The binder covers a surface of the LysR substrate-binding domain-containing protein from Gammaproteobacteria where an exposed strand edge runs beside nonpolar side chains from nearby strands and helices.

Target sequence: MSSIHPSRNELARKLEEVPLGLFAAPDYIERMGMPSSLAELKTHRCILFLIPSTGRALPWQLCEGGVDVDWMPEAALEVTDDPLGVVSLAESGLGICQAYDFIVAERIARGTLVEIMPETARAPARFFADLCPP

Starting minibinder, 69 residues: QRPGSTIYRFHVRVEIPSNPARNVEFDAFLEADPDGDILSVELDVPDIDPHVGEAAKEVVRRFYRELFQ

This is the structural model for those sequences.
């Protein structure tokens, strides 16, 4: 079988392993409680992104008992146009967002977002980037 | 493209081990000004999962900075 490593572009290659997690502001958690199950999560205010071409919300990709599931909340705030809008609304205390960890790293460091239900995070996605020749 | 800027082409491949059907690859185009500051990153892929798209842009920015700054 072919391998992703026979390439001779080693000097111009990067690998990032990036977790996808759930995040909310401390103020939101204080008001609404920390969800402890996917059933409880369904009653929380979840902030979803709408795909521009279809106008439909993307389900959240979560892990339950070691099994990946596509999960959809019962109640949602929906964001158009800007995928990072879900993070901004979560930071404002309006609900829970899903994001790749490094997108929210500065907010975690400042304490304006905290990770919730880390046991539902699935295996990190792998991002390979090669700089292409001119 | 702005005058004096440079466009760098990155090939990006995303592997999702828990759901390989969602694996995707595409080109990303990073435009930098003559001082080396990033002006934009654009992905050559339609209808990408927005979480993946934003993560890919950030990976490309980080890699660019490692290479050129």
């Amino acid at each position: 079988m072919s391998s992703i490593h026979p390439s001779r572009n080693e000097l111009a290659r990067k690998l990032e392993e990036v977790p996808l997690g759930l995040f909310a502001a401390p103020d939101y958690i204080e008001r609404m409680g920390m969800p402890s199950s996917l059933a409880e999560l369904k009653t929380h205010r979840c902030i979803l992104f709408l795909i521009p071409s279809t106008g439909r919300a993307l389900p959240w990709q979560l892990c339950e008992g070691g099994v990946d599931v596509d999960w959809m909340p019962e109640a949602a705030l929906e964001v158009t146009d800007d995928p990072l809008g879900v993070v901004s609304l979560a930071e404002s205390g309006l609900g829970i967002c899903q994001a790749y960890d490094f997108i929210v790293a500065e907010r975690i460091a400042r304490g304006t977002l905290v990770e919730i239900m880390p046991e539902t995070a699935r295996a990190p996605a792998r991002f390979f980037a090669d700089l292409c020749p001119p | 493209q702005r005058p004096g800027s440079t466009i760098y082409r990155f090939h990006v491949r995303v592997e999702i081990p828990s759901n390989p059907a969602r694996n995707v690859e595409f080109d990303a185009f990073l435009e930098a000004d003559p001082d080396g500051d990033i002006l934009s990153v654009e992905l050559d892929v339609p209808d990408i999962d927005p979480h993946v798209g934003e993560a890919a842009k950030e990976v490309v920015r980080r890699f660019y900075r490692e290479l050129f700054q």

The binder's first strand pairs with the target's backbone from R126 to C132, while its first helix lies across target P83, Y100, F102 and F127 and continues toward K14 and L131. All structures and outcomes here are computed predictions, and none is an experimental measurement. Each design adds one mutation to the baseline, the best binder so far.

Introducing A55Q into the binder's helix lowers its predicted affinity. Alanine sits against target Y100, F102 and F127. Glutamine reaches target V18 but loses Y100, and binder V59 loses target F102. This aromatic patch probably has little room for a longer side chain, and A55 stays.

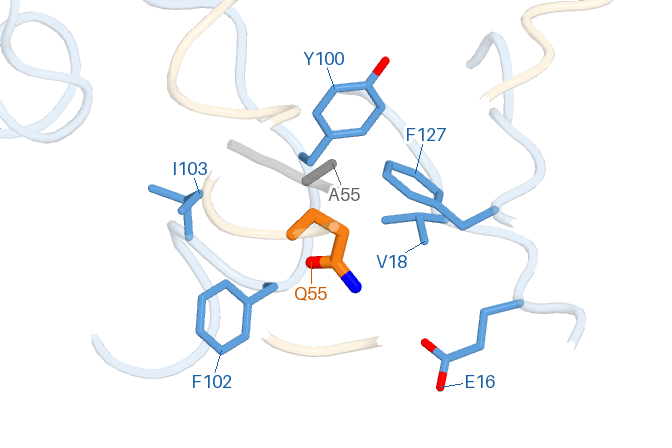
A55Q near target V18, Y100, F102 and F127, with the old side chain in gray, the new one in orange and target residues in blue. These views use one predicted model apiece and draw its polar contacts as dashes; only those that persist from model to model count as bonds in the text.

As a result of F63Q, later in the helix, predicted affinity decreases. The ring spans target A12, R13, K14, A129 and D130, of which glutamine keeps only A129. A polar amide seems to cover this stretch poorly, and the mutation is dropped.

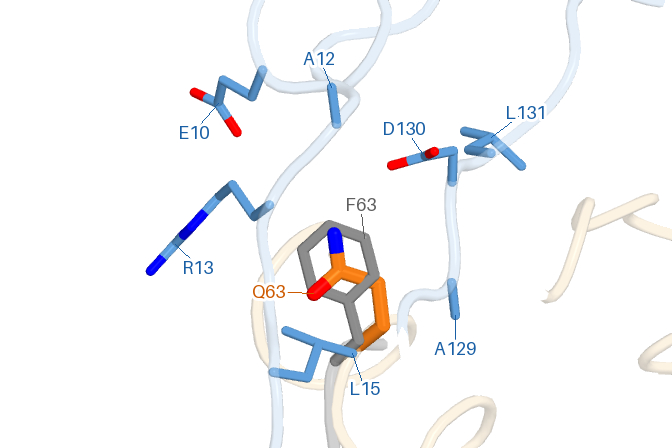
F63Q beside target A12, R13, A129 and D130.

Against the baseline, N19H is predicted to leave binding about the same. The loop asparagine only grazes target R122, whereas histidine meets Q61 and hydrogen bonds to D70 and the V69 backbone. Losses elsewhere, including the bond from binder S18 to target R122, may offset these gains. N19 stays.

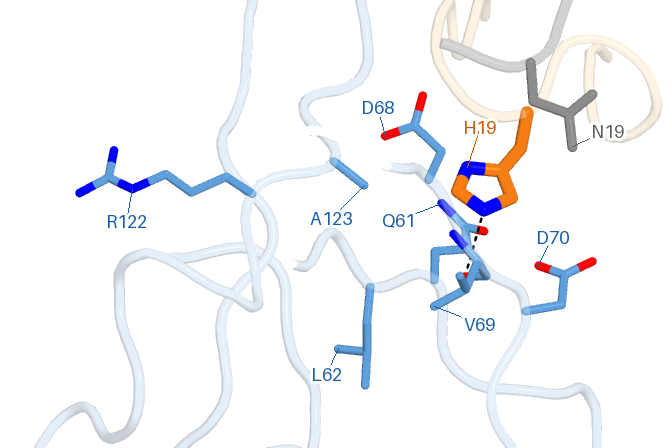
N19H near target Q61, V69, D70 and R122.

Introducing A21P into the same loop raises predicted affinity. Neither residue makes lasting contact with the target, but binder P17 now settles against target A123, P124 and A125, while binder S18 loses its bond to R122. Proline restricts the backbone, so it may help indirectly by shaping the loop. This design becomes the baseline.

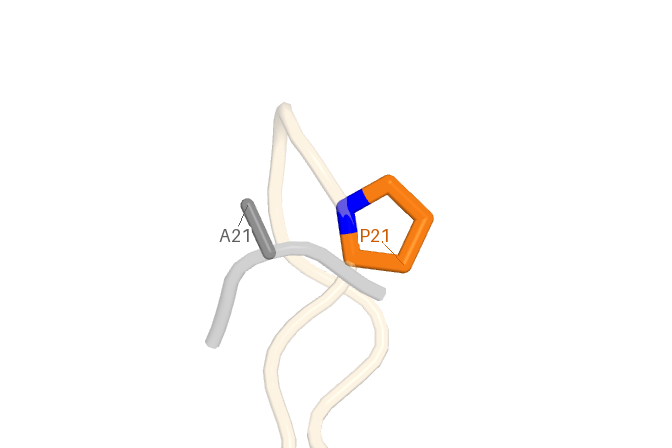
A21P in the binder's loop, with no target residue near enough to draw.

With F63L added to the helix, predicted affinity holds. Leucine keeps target K14, A129 and D130 while giving up A12 and R13. Its contrast with glutamine suggests that nonpolar bulk matters more here than a ring. The baseline keeps F63.

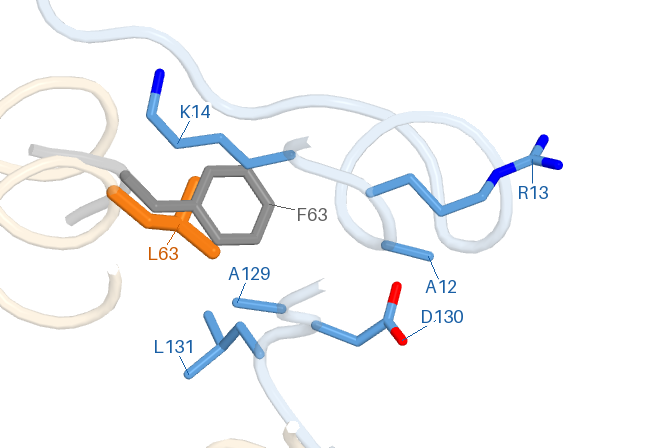
F63L beside target A12, R13, K14, A129 and D130.

Against the baseline, E58R in the helix is predicted to make a poorer binder. Arginine retains glutamate's contact with target F102 and adds a salt bridge to E16. However, binder H51 shifts its hydrogen bond from the target backbone at Q98 to P83, and binder A55 and V59 lose target Y100 and F102, respectively. The disturbed packing may cost more than the charge pair earns, and E58 stays.

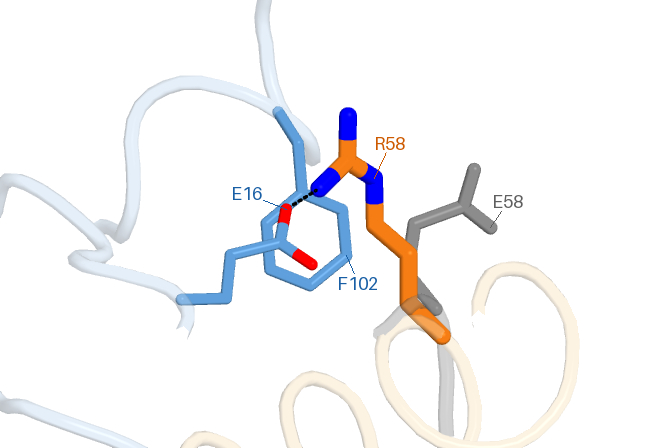
E58R beside target E16 and F102.

Introducing H51F near the start of the helix raises predicted affinity. Histidine touches target A99 and Y100 and hydrogen bonds to the Q98 backbone. Phenylalanine gives up that bond and nestles among target F49, L58, P83, V86 and Y100. Burying a ring in this hydrophobic pocket plausibly outweighs both that loss and the loss of the bond from binder D47 to target S53. The baseline now carries A21P and H51F.

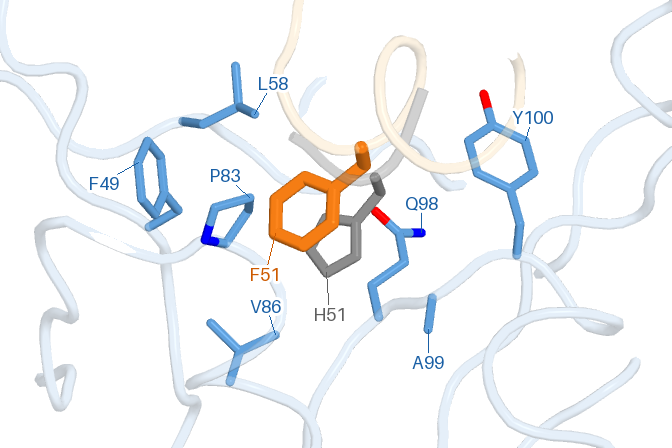
H51F among target F49, L58, P83, V86, Q98 and Y100.

After R9L in the first strand, computed affinity holds. Both residues rest against target C132 and pair with it through the backbone, an interaction that needs no particular charge. R9 is retained.

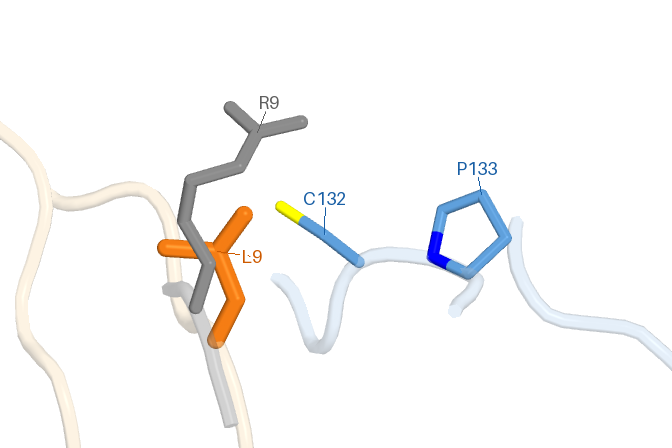
R9L beside target C132 and P133.

Against the baseline, S18A is predicted to leave binding essentially unchanged. The loop serine now only brushes target D68 and R122, and alanine likewise skims R122, so the hydroxyl appears to contribute little. The mutation is not carried forward.

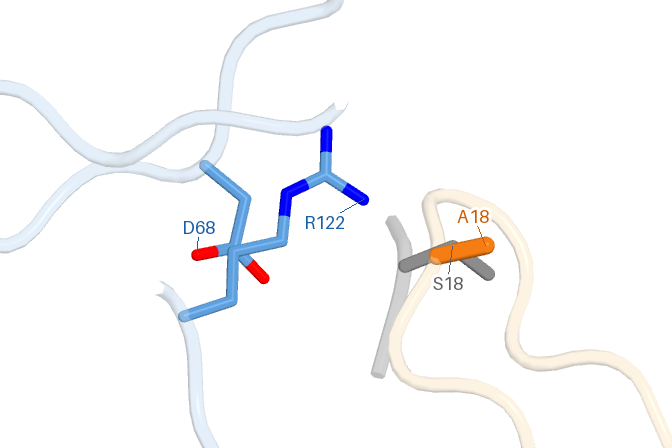
S18A near target D68 and R122.

Introducing A55I into the helix lowers predicted affinity. Isoleucine keeps alanine's contacts with target Y100, F102 and F127 and adds V18 and I103. Yet binder F51 loses target F49 and L58, and binder V59 loses target F102. Since polar glutamine and nonpolar isoleucine both fare worse, size is the likely problem: extra bulk may unseat neighboring side chains. A55 stays.

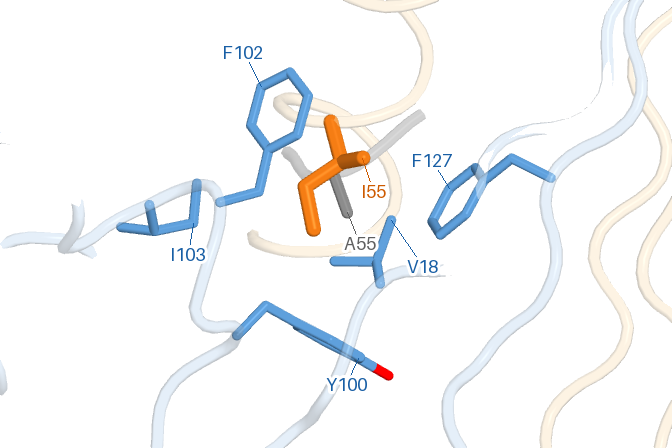
A55I among target V18, Y100, F102, I103 and F127.

With F10S in the first strand, predicted affinity holds. The ring's contacts with target D130 and L131 give way to a hydrogen bond to the D130 backbone, and binder T6 and Y8 reach target P134. These gains may balance the lost packing. The baseline keeps F10.

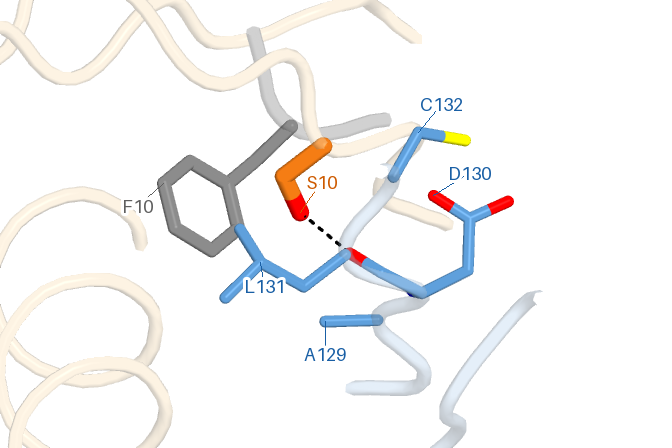
F10S alongside target A129, D130, L131 and C132.

Against the baseline, F63M is predicted to give a comparable binder. Methionine covers the same target residues as the ring, A12, R13, K14, A129 and D130, and also reaches L131. A flexible nonpolar chain seems an adequate substitute at this helix position, but F63 stays.

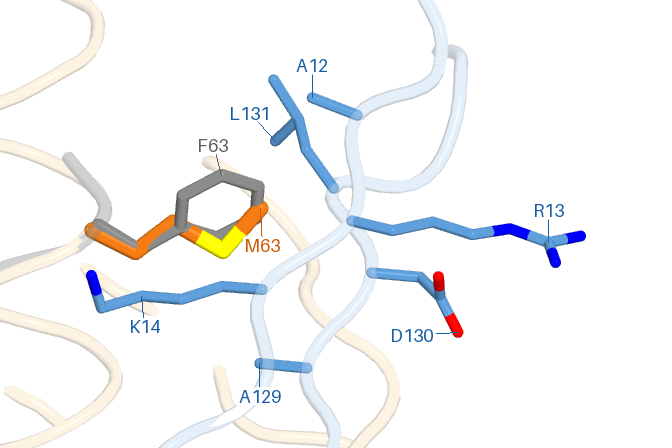
F63M beside target A12, R13, K14, A129, D130 and L131.

Introducing F63L, now into a baseline that includes H51F, keeps predicted affinity about level. This time leucine retains all the ring's target partners, including A12 and R13. The outcome is alike with or without those contacts, which suggests they are not decisive. F63 again remains.

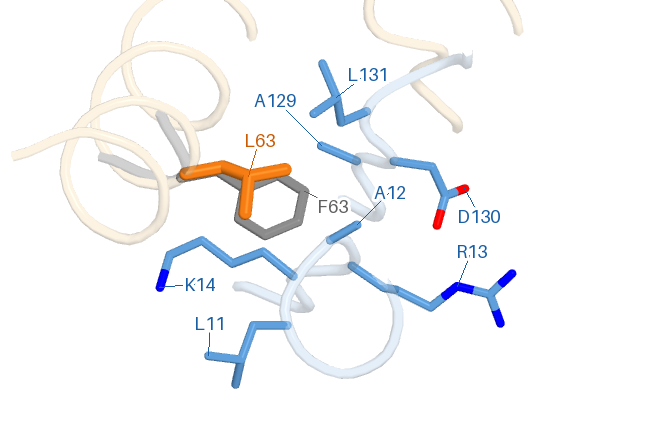
F63L near target A12, R13, K14, A129 and D130.

Following F51L in the helix, modelled affinity holds. Leucine touches target Q98 and Y100 and leaves F49, L58, P83 and V86. Meanwhile, binder D47 regains its hydrogen bond to target S53 and binder D49 meets target L58, which may compensate. Filling the pocket with a ring is apparently not the only workable arrangement, though the baseline keeps F51.

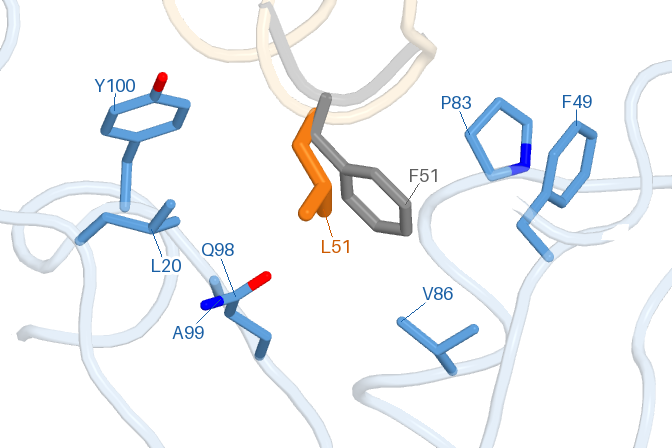
F51L among target F49, P83, V86, Q98 and Y100.

Against the baseline, P50Y is predicted to make a far poorer binder. Proline, at the head of the helix, fits against target F49, L58 and P83, whereas tyrosine lies against P83 and L84. Binder F51 also loses target F49 and L58, and binder A55 loses target Y100. Proline is compact and suits a helix's first turn, so a bulky replacement may upset the seating of this whole end. P50 stays.

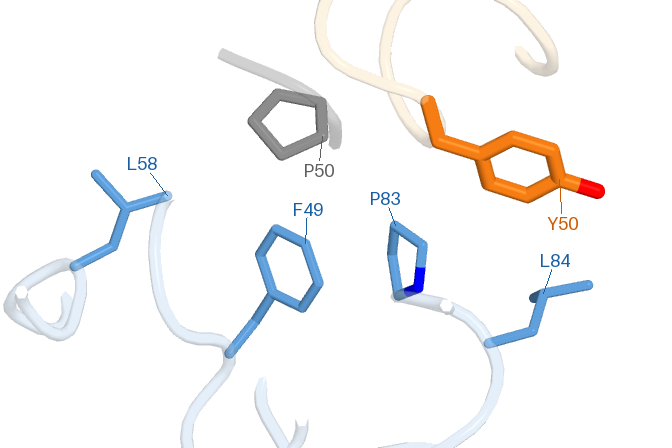
P50Y beside target F49, L58, P83 and L84.

Introducing R13E into the binder's first strand leaves predicted affinity about the same. Backbone pairing and packing with target F128 persist, and glutamate adds a salt bridge to the target's own R13. The bridge brings no clear benefit, perhaps because water competes for both charges. The baseline is unchanged.

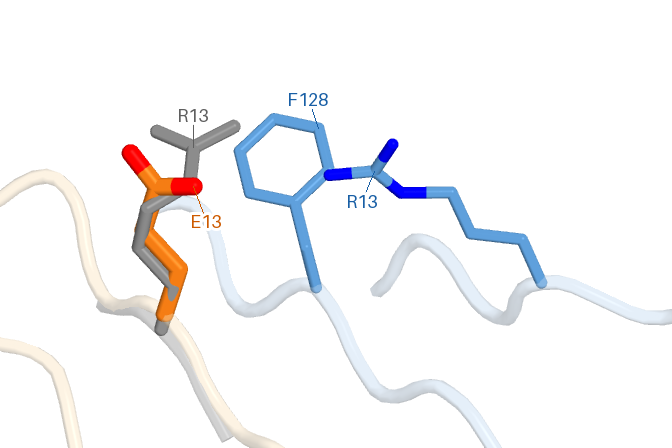
Binder mutation R13E beside target R13 and F128.

As a result of V59F, in the middle of the helix, predicted affinity increases. Phenylalanine keeps valine's contacts with target E16, F102 and F127 and extends to K14, F128 and A129. Binder V52 and A56 lose target F127, but binder E54 gains target P83 and binder F68 gains target I4 and P6. The ring probably fills space that valine leaves open, and the mutation joins the baseline.

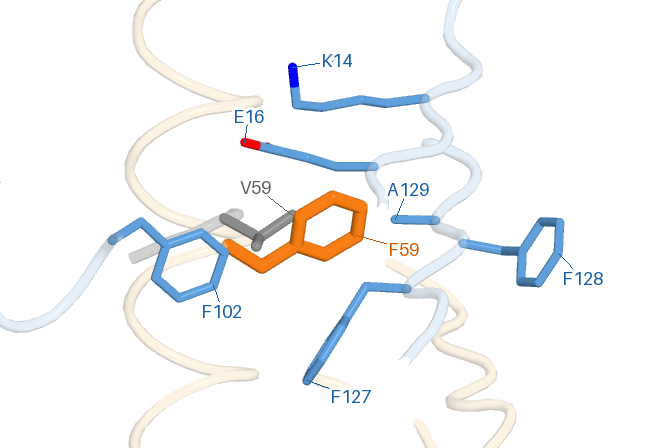
V59F among target K14, E16, F102, F127, F128 and A129.

The best design overall combines A21P, H51F and V59F. It is predicted to bind far better than the starting binder, and its interface is modelled with confidence.

Final sequence: QRPGSTIYRFHVRVEIPSNPPRNVEFDAFLEADPDGDILSVELDVPDIDPFVGEAAKEFVRRFYRELFQ

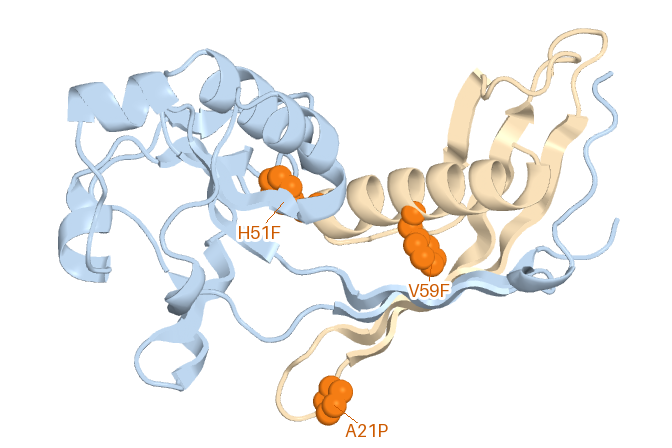
The final complex, with the target in pale blue, the binder in pale orange and the side chains from A21P, H51F and V59F as orange spheres.

For this target, the predictions favor a strand paired with the edge from R126 to C132, alongside a helix with a closely fitted nonpolar face. Binder positions 9, 11, 13 and 15 supply the backbone pairing, and the side chains at 9, 10 and 13 tolerate the changes tried. In the adjoining loop, proline is favored at 21, apparently because it helps bring binder P17 onto the target.

Along the binder's helix, the predictions favor proline at 50, phenylalanine or leucine at 51, a small alanine at 55, and a large ring at 59 over target F102 and F127. Position 63 suits a sizable nonpolar residue, whether phenylalanine, leucine or methionine. They disfavor bulk at 55, arginine at 58, glutamine at 63 and, most strongly, tyrosine at 50. Extra hydrogen bonds and salt bridges bring no clear predicted gain in these designs, so a new contact is best judged by whether the neighboring packing survives it.